# Design review: a minibinder against cobalt-precorrin 5A hydrolase

The target is cobalt-precorrin 5A hydrolase from Actinomycetospora.

Target sequence: MLVLGVGIEPGTPLAHLADAVDALGLDGFAVVATIDIRAGEPAVAALAGDRLLRVYPAAVLDTVDVPHPSPVVRRLTGTGSVAEAAAILAAREVGEGVLVTPKQRGRGVTVAVAR

Starting binder sequence: NEELVRRYEEAGGDPRAKAREIAQMPYPEGHAQLTRDLYELFRLYQEAARRGAPPAEVRRLRRAVESVDKVIAIWSEIMREPFAAAGTSEPASQ

In silico complex, binder last:
């Protein structure tokens, strides 16, 4: 069961998020995970669809060790990672909590995969 | 499904007009409608791509998704316009 972690700038079009996800070459994913303040972004809601959407506050995301923390993301969100940390946390609930694909940057969006 | 695609093909020619139309409803209703339209078009696009539909059909669906993205961007701008001069830089959509 794969988990897709998403970090997104406000107003990023779904087309940009979809391109980033397509580039991962996944056969599928069951869960979308992100920071709570982005749960209302139309692109995130539309991508998630009928999938499970897991959201976490910055303080919780910040407890997760990630390979690629970002000072810019910390300034914008209060945590050094959204995509990787959210993916790992959600994957701990449904699987091993292991990062499969480290963060990949798109246009206004970052994605990561965990299981 | 065909009616939704035609709606956003038409809106793609004048996304500002469509955004103004939706801006006439209260923010939560406009947000819900745009989010639902985006989701449904994206599902149609993904299903067509997955089943190997003709490239013209896939491109048509992709353009409809991009039109909703444009309408959402303009609509968001309209709904915030009275507050643009306040100088607040907080993340939107909360």
């Amino acid at each position: 069961m794969l988990v897709l972690g998403v970090g997104i700038e406000p107003g990023t079009p779904l087309a940009h998020l979809a391109d980033a996800v397509d580039a991962l070459g996944l056969d599928g994913f069951a869960v979308v995970a992100t920071i709570d303040i982005r749960a209302g972004e139309p692109a995130v809601a539309a991508l998630a669809g009928d999938r499970l959407l897991r959201v976490y506050p910055a303080a919780v995301l910040d407890t997760v060790d990630v390979p690629h923390p970002s000072p810019v993301v910390r300034r914008l969100t209060g945590t050094g990672s959204v995509a990787e940390a959210a993916a790992i946390l959600a994957a701990r609930e449904v699987g091993e909590g292991v990062l499969v694909t480290p963060k990949q940057r798109g246009r206004g969006v970052t994605v990561a995969v965990a299981r | 499904n065909e009616e939704l695609v035609r709606r956003y093909e038409e809106a793609g020619g004048d996304p500002r007009a469509k955004a103004r139309e939706i801006a006439q409803m209260p923010y939560p209703e406009g947000h819900a409608q745009l989010t639902r339209d985006l989701y449904e078009l994206f599902r149609l696009y993904q299903e067509a791509a997955r089943r190997g539909a003709p490239p013209a059909e896939v491109r048509r669906l992709r353009r409809a998704v991009e039109s909703v993205d444009k309408v959402i961007a303009i609509w968001s701008e309209i709904m915030r316009e009275p507050f643009a001069a306040a100088g607040t830089s907080e993340p939107a959509s909360q």

Every structure and binding outcome here comes from computation rather than experiment.

## R62H

Arg62, on the binder's fourth helix, forms a salt bridge with target Asp19. Variant R62H is predicted to behave as a weaker binder than the starting design and is set aside. It has no reliable modelled pose. Histidine is shorter than arginine and mostly uncharged at neutral pH, so it probably cannot maintain the pairing.

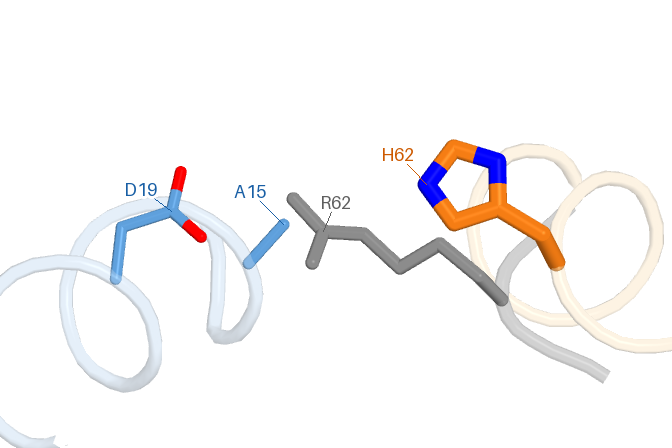
R62H beside target Ala15 and Asp19, with the old side chain in gray, the new one in orange and target residues in blue. Here and below, any dashes link polar atoms that lie close in one sampled model; only those that persist from model to model count as bonds in the text.

## D69I

Binder Asp69, also on helix 4, rests against target Pro13 and Leu14 and hydrogen bonds to the backbone of Leu14 and Ala15. Replacing it with isoleucine hurts predicted binding, and the variant cannot be placed on the target with confidence. A hydrocarbon side chain cannot accept hydrogen bonds, which likely leaves those backbone groups without a partner.

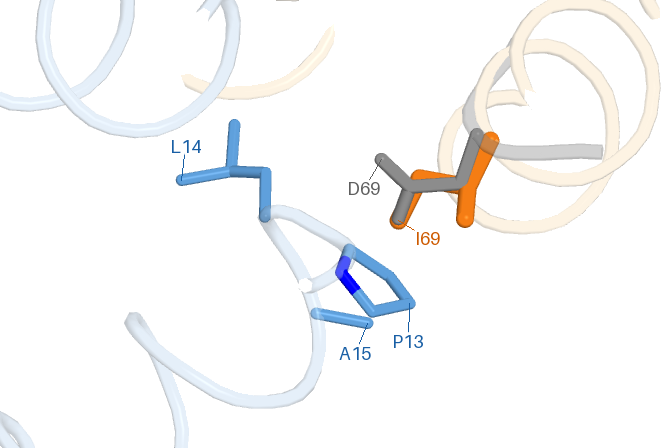
D69I laid onto the earlier design's pose, near target Pro13, Leu14 and Ala15.

## D69L

Leucine is closer in shape to binder Asp69, the residue that holds the backbone of target Leu14 and Ala15. The affinity prediction for D69L is a decline from the starting design, with an uncertain pose. Leucine branches at the same carbon as aspartate, so the result suggests that shape cannot stand in for the carboxylate.

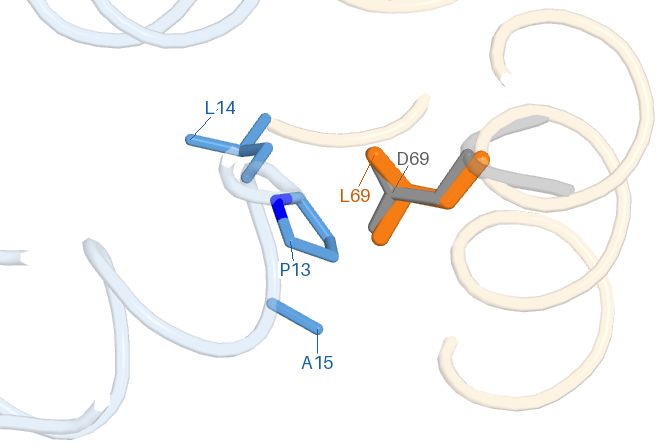
D69L superimposed on the earlier design's pose, with target Pro13, Leu14 and Ala15.

## F42Q

Phe42, on the binder's third helix, lies against a hydrophobic patch made of target Leu14, Ala18 and Leu47. F42Q seems to diminish predicted affinity, and no dependable pose emerges. Glutamine is polar and flexible, and probably covers these aliphatic side chains less well than a flat nonpolar ring.

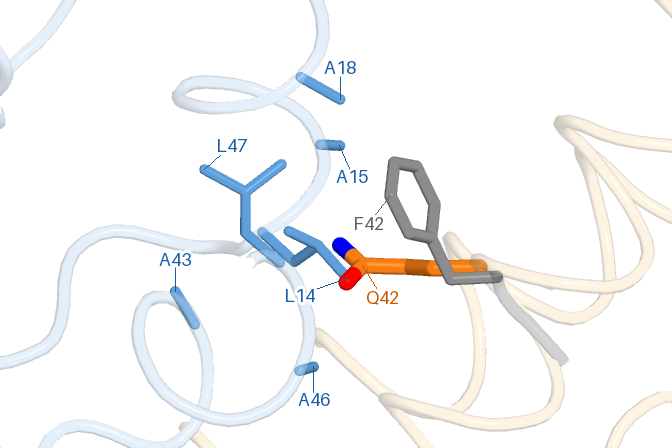
F42Q laid onto the earlier design's pose, among target Leu14, Ala15, Ala18, Ala43, Ala46 and Leu47.

## F42W

Tryptophan offers a larger aromatic ring where binder Phe42 meets target Leu14, Ala18 and Leu47. The predicted outcome for F42W is a loss of affinity. The modelled complex is too uncertain to supply new contacts, but the fused rings may be too wide for the space that phenylalanine occupies.

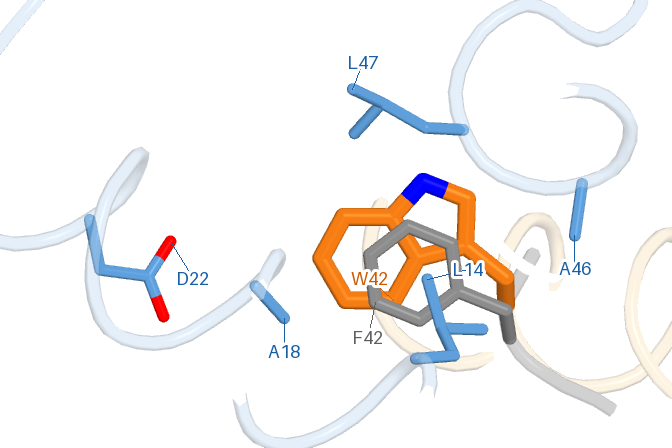
F42W with target Leu14, Ala18, Asp22, Ala46 and Leu47.

## L38F

Binder Leu38, a turn before Phe42 on helix 3, nestles against target Leu14, Pro42 and Ala46. Variant L38F is modelled as a compromised binder, so the starting sequence remains the best design so far. Its placement is unresolved. A rigid ring plausibly crowds a site that accommodates the smaller, branched leucine.

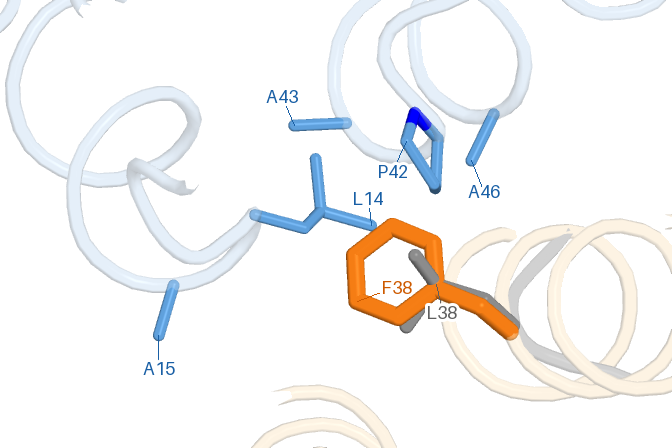
L38F overlaid on the earlier design's pose, near target Leu14, Ala15, Pro42, Ala43 and Ala46.

## Y39V

Binder Tyr39, on helix 3, contacts target Ala46 and Gly49. Exchanging it for valine greatly helps predicted binding, and Y39V is carried forward. Val39 touches target Ala45 and Ala46, while binder Phe42 gains a contact with target Ala46. The likely explanation is that a compact side chain lets helix 3 settle more snugly against this alanine-rich surface than the bulky tyrosine allows.

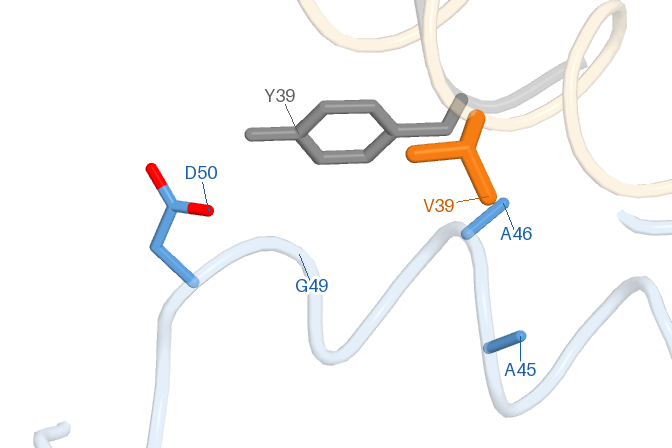
Y39V beside target Ala45, Ala46, Gly49 and Asp50.

## V65K

Binder Val65 sits on helix 4 between Arg62 and Asp69 and only grazes target Leu14. For V65K, computed affinity shows a steep decline from the best design so far, which now carries Y39V. No trustworthy pose is found. Lysine may force a long, charged side chain into a tight nonpolar space, so a light contact need not mean that a position is free to vary.

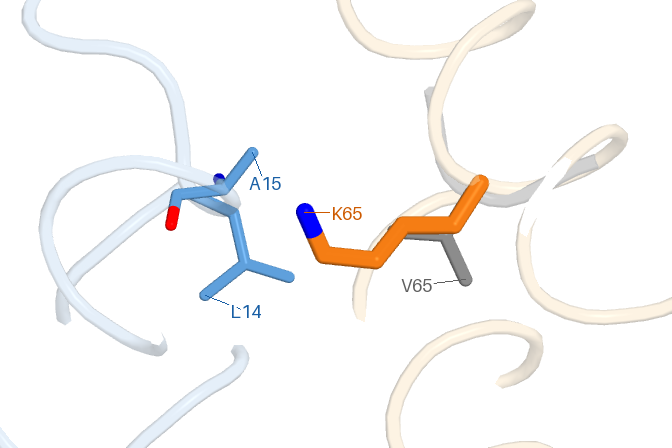
V65K laid onto the earlier design's pose, next to target Leu14 and Ala15.

## D69Y

This mutation puts tyrosine in place of binder Asp69, which touches target Pro13 and bonds to the backbone of target Leu14 and Ala15. D69Y appears to diminish predicted affinity sharply and leaves the pose in doubt. Tyrosine can hydrogen bond, but its hydroxyl probably lies too far out to replace the short carboxylate.

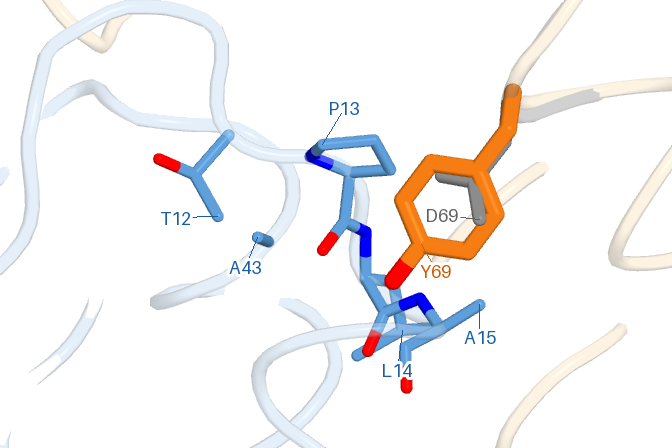
D69Y superimposed on the earlier design's pose, with target Thr12, Pro13, Leu14, Ala15 and Ala43.

## F42M

With Val39 in place, binder Phe42 contacts target Leu14, Ala18, Ala46 and Leu47. The prediction for F42M is a large loss of affinity, with no well-defined complex. Methionine is hydrophobic, but its slender, flexible chain likely fails to span the patch as the ring does. Nonpolar character alone does not seem sufficient here.

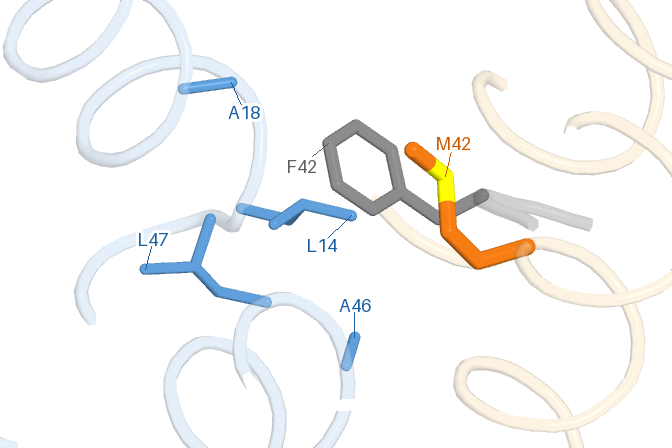
F42M among target Leu14, Ala18, Ala46 and Leu47.

## A49R

Binder Ala49 lies two turns beyond Phe42 on helix 3 and has no consistent contact with the target. Variant A49R is predicted to behave as an improved binder, making Y39V/A49R the best design so far. Arg49 forms a salt bridge with target Asp22. Its length and positive charge probably help by reaching an acidic group beyond the range of alanine, complementing the pair between binder Arg62 and target Asp19.

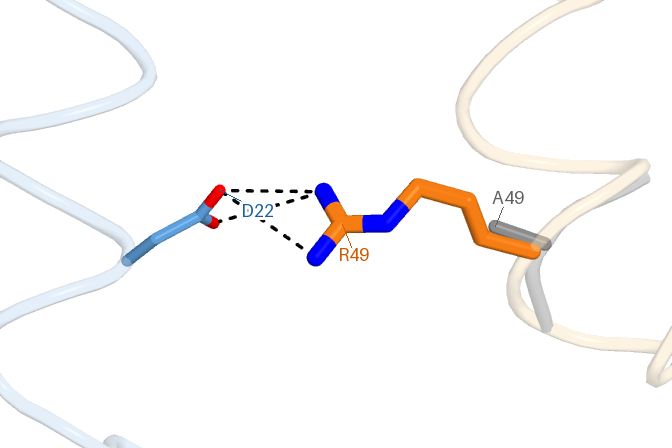
A49R with target Asp22.

## Q94M

Gln94 ends the binder's C-terminal loop. It touches target Ile37 in the starting design but has no stable partner in Y39V/A49R. Q94M neither helps nor hurts predicted binding appreciably, and glutamine is kept. Methionine finds no lasting contact either, which suggests that the end of the tail contributes little to the interface.

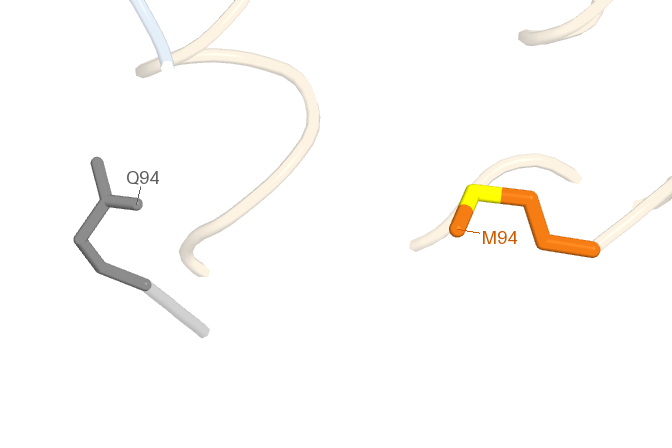
Q94M with the old binder laid onto the new pose and no target residue close enough to draw.

## F42Y

Tyrosine adds a hydroxyl to the ring of binder Phe42, which covers target Leu14, Ala18, Ala46 and Leu47. Computed affinity for F42Y shows little departure from the best design so far, and phenylalanine stays. The pose shifts, yet Tyr42 keeps the same partners. A single six-membered ring seems to be what suits this patch, although glutamine, tryptophan and methionine are assessed only in designs lacking Arg49.

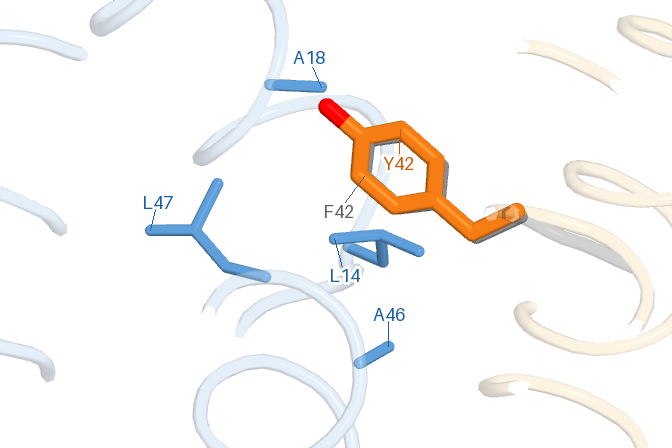
F42Y against target Leu14, Ala18, Ala46 and Leu47.

## D69Y

Tyrosine again replaces binder Asp69, now in Y39V/A49R, where the aspartate still bonds to the backbone of target Leu14 and Ala15. The mutation seems to diminish modelled affinity severely, and the binder has no convincing placement. The added salt bridge from binder Arg49 apparently cannot compensate for disturbing these backbone hydrogen bonds.

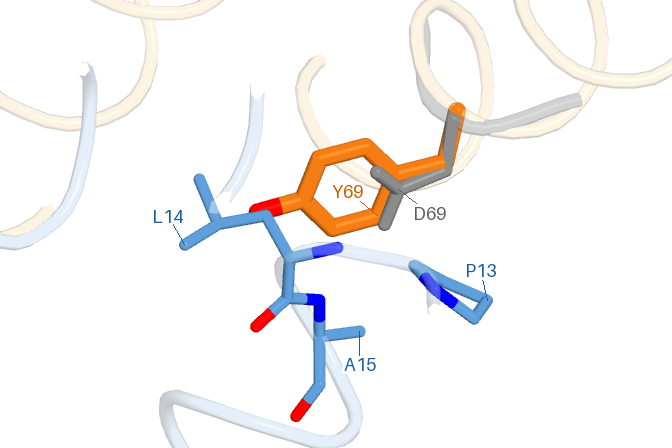
D69Y laid onto the earlier design's pose, beside target Pro13, Leu14 and Ala15.

## D69F

Phenylalanine brings a ring without a hydroxyl to the site where binder Asp69 meets target Pro13, Leu14 and Ala15. The expected outcome for D69F is a large loss of affinity, again without a reliable pose. Aliphatic and aromatic replacements all fare poorly, which points to a need for a small hydrogen bond acceptor. Whether the negative charge is also needed remains open, since no small neutral polar residue is tried.

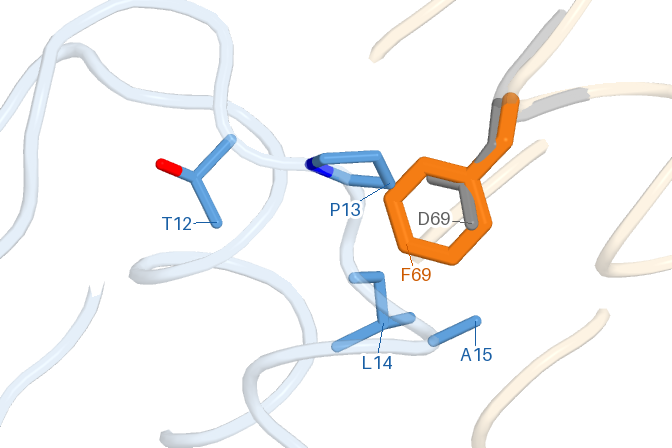
D69F overlaid on the earlier design's pose, with target Thr12, Pro13, Leu14 and Ala15.

## R62H

Histidine replaces binder Arg62, the salt bridge partner of target Asp19, this time in Y39V/A49R. The variant is predicted to be a poorer binder than the best design so far. It adopts a shifted pose in which His62 makes no sustained contact with the target. This supports the inference that histidine lacks the reach and charge for the pairing.

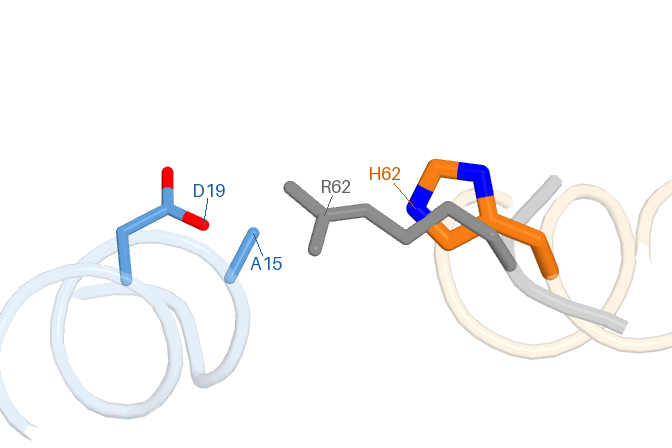
R62H near target Ala15 and Asp19.

## R49Y

Binder Arg49 pairs with target Asp22, and R49Y substitutes a large neutral ring. This hurts predicted binding badly. Tyr49 has no persistent partner, the binder moves, and the bridge between binder Arg62 and target Asp19 disappears as well. Losing both charge pairs may explain the size of the drop, and bulk at this position is apparently no substitute for charge.

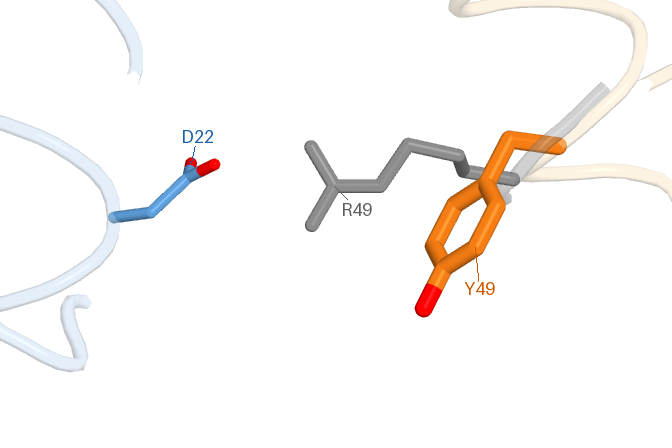
R49Y beside target Asp22.

## R62S

R62S puts a small polar side chain where binder Arg62 reaches target Asp19. The affinity prediction is a decline from the best design so far. The pose changes, and Ser62 holds no regular contact with the target. As with histidine, the likely cause is the loss of a long, positively charged side chain.

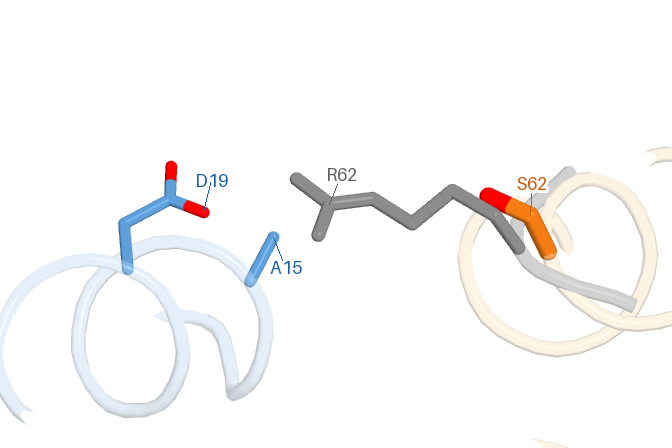
R62S with target Ala15 and Asp19.

## The final design and what the target favors

The best design overall is Y39V/A49R. It is predicted to bind far better than the starting design, and its interface is modelled with confidence.

Final binder sequence: NEELVRRYEEAGGDPRAKAREIAQMPYPEGHAQLTRDLVELFRLYQEARRRGAPPAEVRRLRRAVESVDKVIAIWSEIMREPFAAAGTSEPASQ

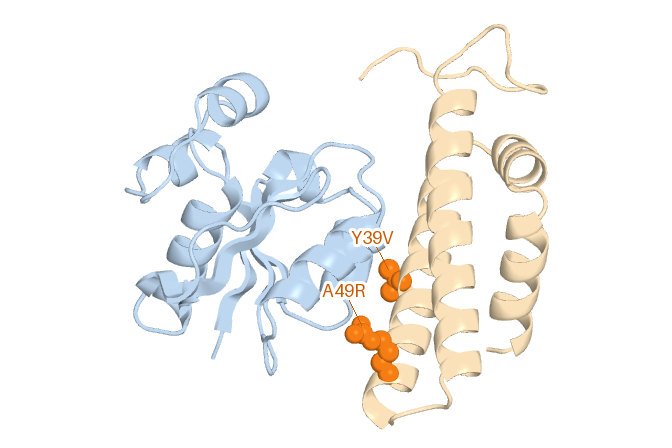
The whole final complex, with the target in pale blue, the binder in pale orange and the side chains that differ from the start as orange spheres.

The predictions favor a closely fitted hydrophobic face on binder helix 3. Leucine at position 38 suits target Leu14, Pro42 and Ala46, and a compact valine at 39 suits target Ala45 and Ala46. Position 42 favors phenylalanine, or about equally tyrosine, over target Leu14, Ala18, Ala46 and Leu47. Binder Thr35 and Ile72 also touch target Pro42, and binder His31 hydrogen bonds to the backbone of target Gly40, though no variant tests their importance.

Around that face, the predictions favor polar side chains of suitable reach: a short aspartate at binder position 69 for the backbone of target Leu14 and Ala15, and long arginines at binder positions 49 and 62 for target Asp22 and Asp19, respectively.

On the binder, they argue against phenylalanine at 38, tyrosine at 39, and glutamine, methionine or tryptophan at 42. They also disfavor lysine at 65, hydrophobic or aromatic residues at 69, and giving up either salt bridge.